Q: What chemical problem does this site pose?

A: The target, an ABM domain-containing protein from Gammaproteobacteria, presents helices where methionines, alanines and aromatic rings lie beside charged groups. A binder must cover greasy surface while accommodating those charges. Every structure and outcome here is computed, with nothing measured in an experiment.

Q: The target sequence is: MSYQLLVEFNVKPEKLADFVEIMQGAKSAIAGAAGCNGVQVLVSEDQPNKIVLSEHWATKEQHEDYAEAMRASGAMDKMAEFLQELPVSETFLIR

The starting nanobody is: EVQLVESGGGVVQPGGSLRLSCVASRIISIFSDMAWYRQTPGNQRDWLATINPIGKTTYADSVKGRFTVSRDNAKNTVYLQMNSLRPEDTALYYCRDETHDYWGQGTLVTVSS

How are mutations described?

A: All are in the binder, and each trial is compared with the template, the best design so far. Numbering runs sequentially along each chain, without an antibody scheme.

Q: What does p.Asp33Leu do in CDR1, where the aspartate has no steady target contact?

A: It gives a poorer predicted binder. Leucine finds no steady partner either, and binder Tyr102 loses its hydrogen bond to target Glu21, which may explain the drop.

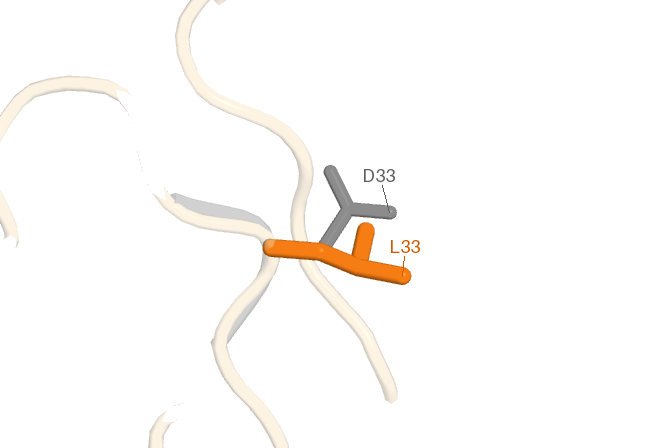
Close-up of p.Asp33Leu, old side chain gray and new orange, with no target residue (otherwise blue) near enough to draw. The close-ups each come from a single predicted structure, whose polar contacts are dashed; only those that persist from model to model count as bonds in the text.

Q: And p.Ile54Arg, at a CDR2 residue resting on target Ala69 and Met70?

A: It scores far below the template, and the binder has no reliable placement. A long, charged side chain probably suits this nonpolar patch badly.

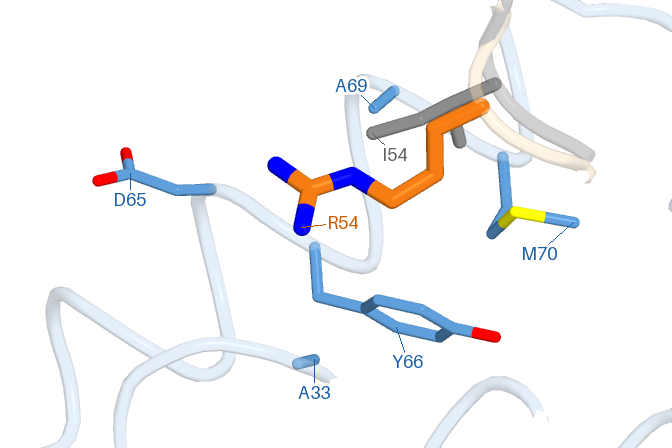
Mutation p.Ile54Arg with target Asp65, Tyr66, Ala69 and Met70.

Q: CDR1's Ile28 lies against target Asp18 and Glu21. What about p.Ile28Thr?

A: That is expected to hurt. Threonine keeps only Glu21, and binder Pro53 leaves target Met70. Trading hydrocarbon for a hydroxyl may weaken the packing.

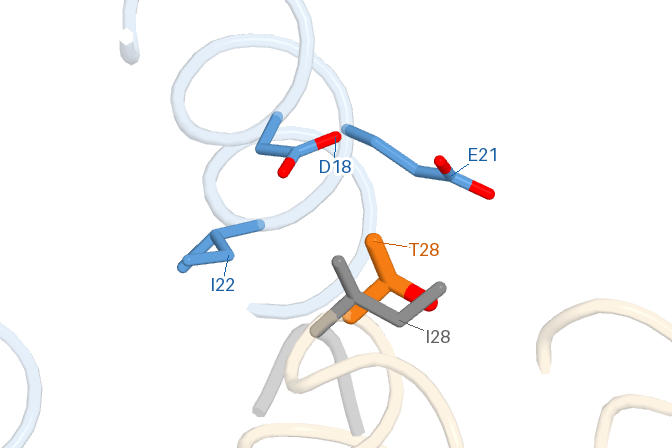
Mutation p.Ile28Thr with target Asp18, Glu21 and Ile22.

Q: And p.Ile28Tyr, beside the same acids?

A: It is a far poorer predicted binder. Tyrosine touches only Glu21, while binder Phe31 loses target Ala75 and Met76. Contacts form elsewhere, suggesting that the bulky ring shifts the binder.

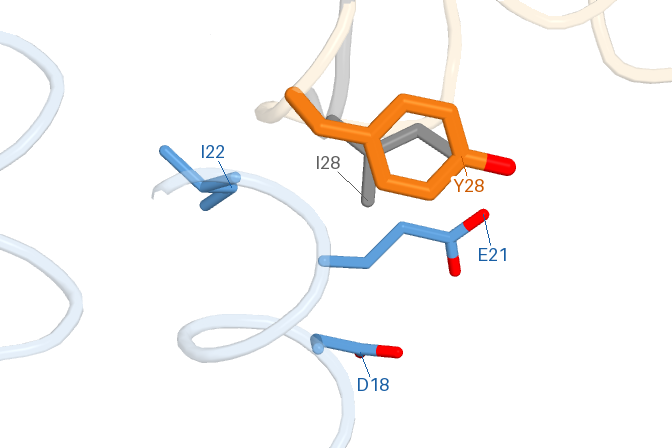
Mutation p.Ile28Tyr with target Asp18, Glu21 and Ile22.

Q: What of p.Ile28Leu there?

A: It scores below the template. Leucine exchanges both acids for target Ile22. Since its size matches isoleucine's, where the side chain branches probably matters.

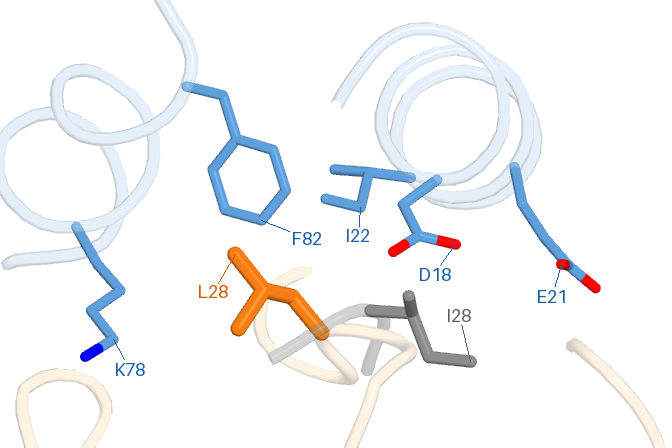
Mutation p.Ile28Leu with target Asp18, Glu21, Ile22, Lys78 and Phe82.

Q: How do p.Arg26Lys, p.Ile30Tyr and p.Ile54Met fare together?

A: In the template, Arg26 forms salt bridges with target Asp18 and Glu21, Ile30 meets target Ile22, Ala75, Lys78 and Met79, and Ile54 covers target Ala69 and Met70. The combination is expected to hurt greatly. No dependable pose emerges, and blame cannot be divided.

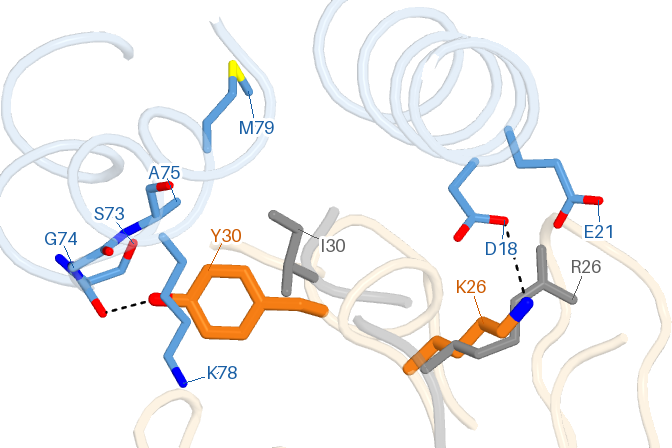
Mutations p.Ile30Tyr and p.Arg26Lys with target Asp18, Glu21, Ala75, Lys78 and Met79.

Q: And p.Ile30Leu, p.Asp33Leu and p.Thr99Val?

A: Binder Ile30 has those same partners, Asp33 has none, and CDR3's Thr99 grazes target Gln24, Gly25 and Ser28. This is a better predicted binder and becomes the template. Val99 settles against Gln24 and Gly25, Leu30 keeps target Ala75 and Lys78, and Leu33 brushes Ser28. Valine's added methyl may improve packing, but its effect is not isolated.

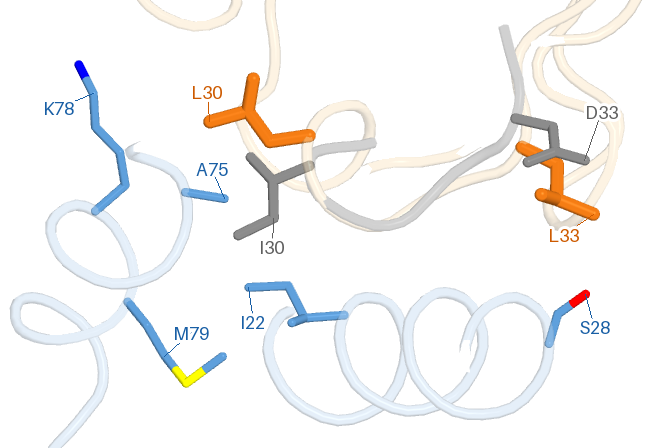
Mutations p.Ile30Leu and p.Asp33Leu with target Ile22, Ser28, Ala75, Lys78 and Met79.

Q: Binder Ile28 now touches target Glu21 and Ile22, while Leu33 hardly reaches target Ser28. What do p.Ile28Val and p.Leu33Ile do?

A: They are expected to help, and both carry forward. Val28 keeps only Glu21, but Ile33 lies against target Ser28 and Ala29, and binder Val99 gains Ser28. Closer packing on that helix is a plausible reason.

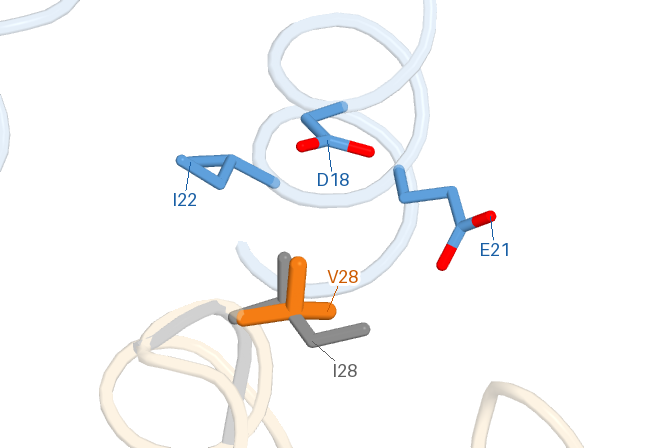
Mutation p.Ile28Val with target Asp18, Glu21 and Ile22.

Q: What if p.Val28Ile reverses the change beside target Glu21?

A: It scores about level with the template, so valine stays. Isoleucine regains target Ile22 without evident benefit, pointing to binder Ile33 as the source of the previous gain.

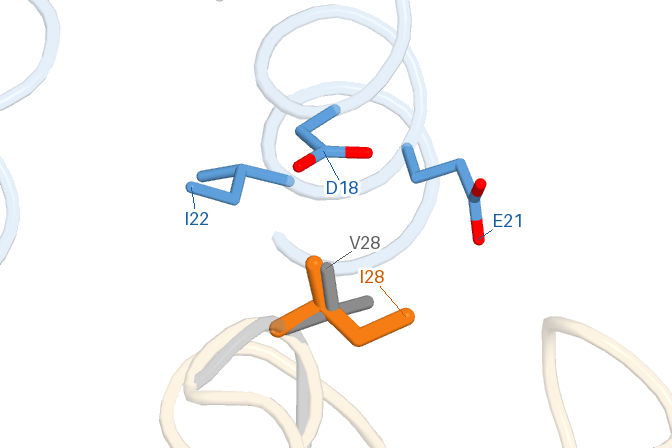
Mutation p.Val28Ile with target Asp18, Glu21 and Ile22.

Q: What about p.Ile27Leu, p.Leu30Lys and p.Ile54Thr?

A: Binder Ile27 contacts target Lys78 and Phe82, Leu30 meets target Ala75 and Lys78, and Ile54 now spans target Tyr66, Ala69 and Met70. The variant scores far below the template and cannot be placed with confidence. Repulsion from Lys78 or added polarity beside Met70 could contribute.

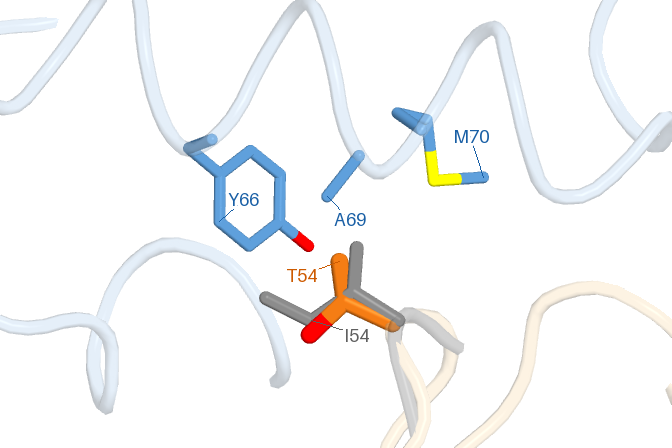
Mutation p.Ile54Thr, laid onto the earlier design's pose, with target Tyr66, Ala69 and Met70.

Q: And p.Ile27Met with p.His100Arg?

A: Binder Ile27 sits as before, and CDR3's His100 leans on target Glu21, hydrogen-bonding to its backbone. This is a much poorer predicted binder, with no trustworthy pose. Either longer side chain might fit badly, but there are no contacts to judge by.

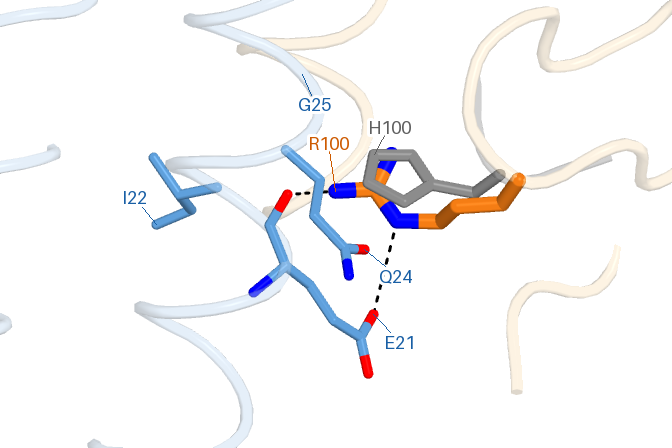
Mutation p.His100Arg with target Glu21, Ile22, Gln24 and Gly25.

Q: How does p.Ile33Leu fare, where isoleucine covers target Ser28 and Ala29?

A: It is expected to hurt. Leucine only skims Ser28, and binder Leu30 loses target Ala75. Isoleucine's branch next to the backbone, at the beta carbon, seems to fit these small residues better.

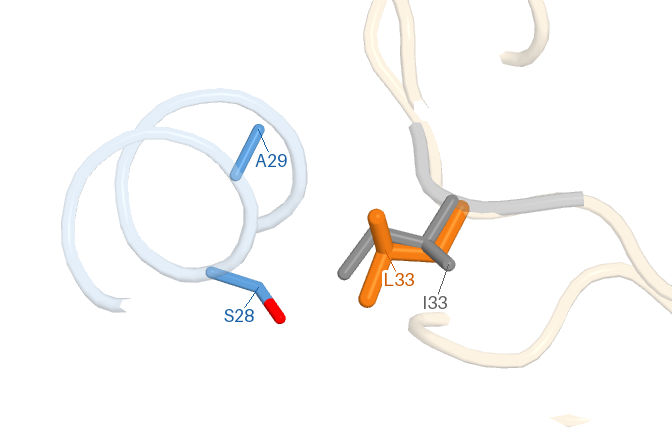
Mutation p.Ile33Leu with target Ser28 and Ala29.

Q: What of p.Ile33Ser, p.Ile54Val and p.His100Asn, at the contacts around target Ser28, Met70 and Glu21, respectively?

A: Together they score below the template. Val54 keeps its partners, but Ser33 has no steady contact and Asn100 loses the hydrogen bond to Glu21's backbone. Either loss could be responsible.

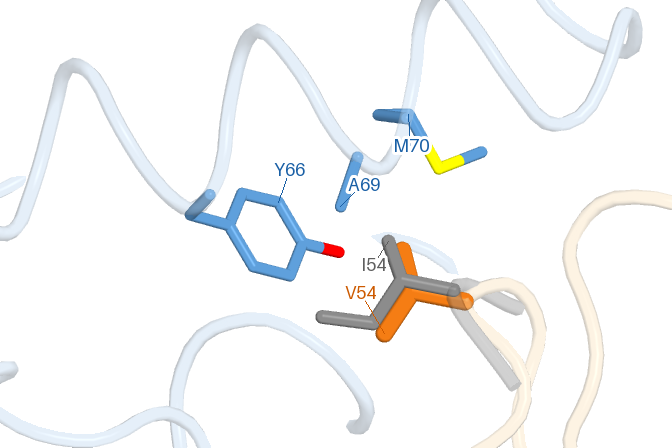
Mutation p.Ile54Val with target Tyr66, Ala69 and Met70.

Q: And p.Arg26Lys alone, where arginine pairs with target Asp18 and Glu21?

A: It scores above the template and is kept. Lysine's salt bridge is to Asp18 alone, which it also lies against. Binder Val28 gains target Asp18 and Ile22, and binder Tyr102 settles onto Glu21. The slimmer cation may let its neighbours sit closer.

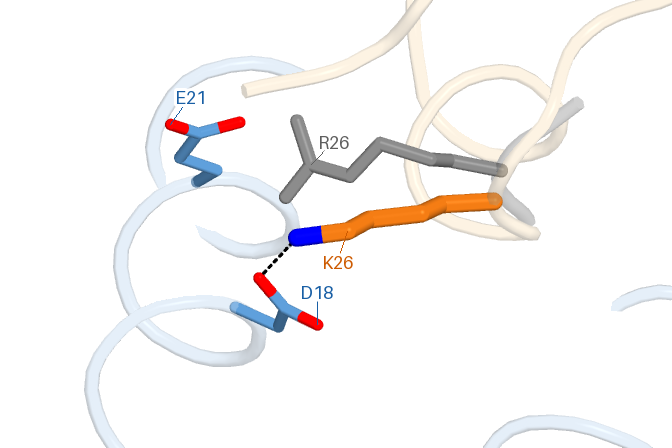
Mutation p.Arg26Lys with target Asp18 and Glu21.

Q: What do p.Phe31Tyr, p.Ser32Ala and p.Val99Pro do?

A: Binder Phe31 nestles among target Ile22, Met70, Ala75 and Met79, with a backbone hydrogen bond to target Ala26. Binder Ser32 grazes target Gly25, and Val99 covers target Gln24, Gly25 and Ser28. The result is a poorer predicted binder. Tyr31 adds hydrogen bonds to the backbone of Ala75 and Met79, Ala32 still grazes Gly25, and Pro99 loses Gln24. Burying a hydroxyl or constraining CDR3 may cost more than those bonds return.

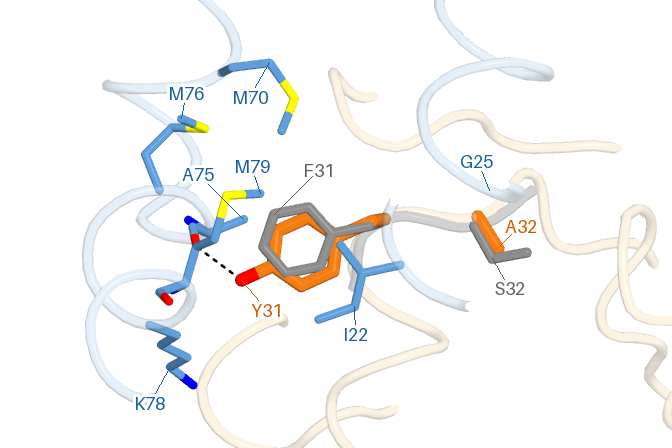
Mutations p.Phe31Tyr and p.Ser32Ala with target Ile22, Gly25, Met70, Ala75 and Met79.

Q: And p.Leu30Val, p.Ile33Leu and p.Tyr102Leu?

A: Binder Leu30 touches target Ala75 and Lys78, Ile33 covers target Ser28 and Ala29, and Tyr102 hydrogen-bonds to target Glu21. These mutations are expected to hurt badly. Val30 keeps only Ala75, and neither new leucine holds a steady contact, so several losses probably add up.

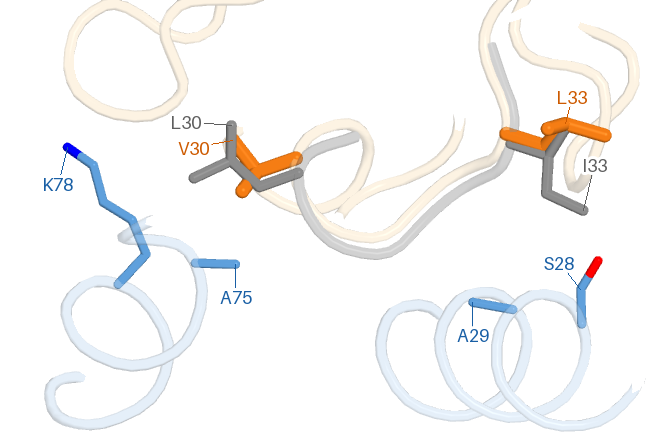
Mutations p.Leu30Val and p.Ile33Leu with target Ser28, Ala29, Ala75 and Lys78.

Q: Binder Val28 and His100 both touch target Glu21, and Ile54 covers the target's Met70 patch. What about p.Val28Trp, p.Ile54Val and p.His100Trp?

A: They make a far poorer predicted binder whose position is uncertain. Crowding by the tryptophans is plausible, though neither is examined alone.

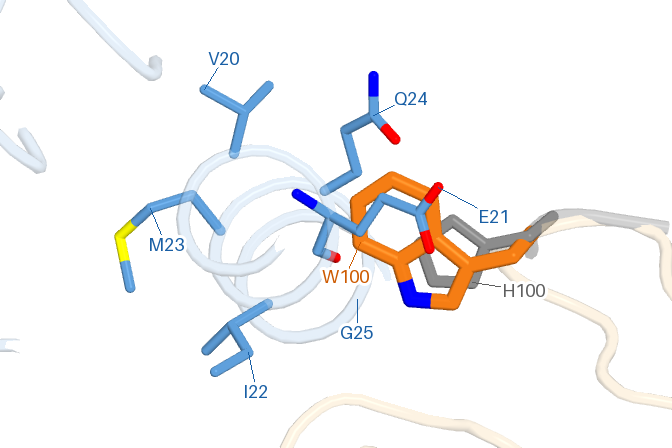
Mutation p.His100Trp, laid onto the earlier design's pose, with target Glu21, Ile22, Gln24 and Gly25.

Q: What of p.Leu30Val and p.Phe31Ile, where both residues meet target Ala75 and the ring also reaches target Met70?

A: The pair scores far below the template. Val30 keeps its partners, whereas Ile31 loses Met70 and the backbone hydrogen bond to target Ala26. The ring's reach may be what is missing.

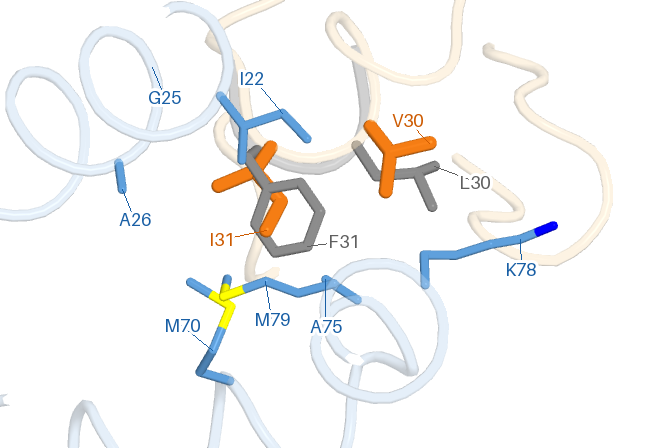
Mutations p.Phe31Ile and p.Leu30Val with target Ile22, Ala26, Met70, Ala75, Lys78 and Met79.

Q: And p.Val28Asn, where valine rests on target Asp18, Glu21 and Ile22?

A: It is expected to hurt severely. Asparagine hydrogen-bonds to Glu21 but gives up the packing, and that bond probably cannot repay the cost of stripping water from an amide.

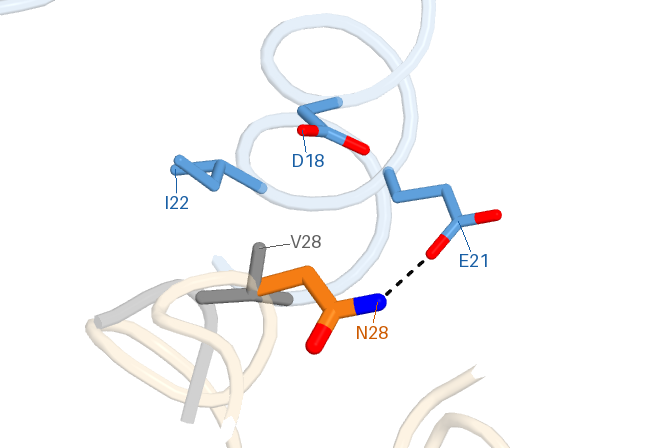
Mutation p.Val28Asn with target Asp18, Glu21 and Ile22.

Q: Which design is best overall?

A: The one carrying p.Arg26Lys, p.Ile28Val, p.Ile30Leu, p.Asp33Ile and p.Thr99Val is a far better predicted binder than the start, with a confidently modelled interface.

Its sequence is: EVQLVESGGGVVQPGGSLRLSCVASKIVSLFSIMAWYRQTPGNQRDWLATINPIGKTTYADSVKGRFTVSRDNAKNTVYLQMNSLRPEDTALYYCRDEVHDYWGQGTLVTVSS

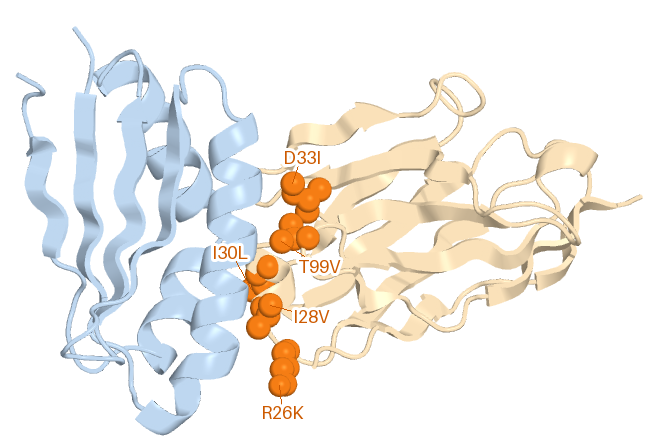
The final complex, target pale blue and binder pale orange, with side chains that differ from the start as orange spheres.

Q: So what does this target want from a binder?

A: The predictions favor a nonpolar core, with binder Phe31 among target Ile22, Met70, Ala75 and Met79, flanked by binder Ile27, Leu30, Pro53 and Ile54. They favor beta-branched hydrocarbons at binder positions 28 (valine or isoleucine) and 33 (isoleucine); Val99 and Leu30 are supported only in combination. At the acidic edge, they favor binder Lys26 on target Asp18, with His100 and Tyr102 hydrogen-bonding to target Glu21.

They disfavor leucine, polar groups or large rings at binder position 28, leucine at 33 and arginine at 54. Combined mutations also caution against replacing binder Phe31, His100 or Tyr102. In these models, an extra hydrogen bond is no substitute for close packing.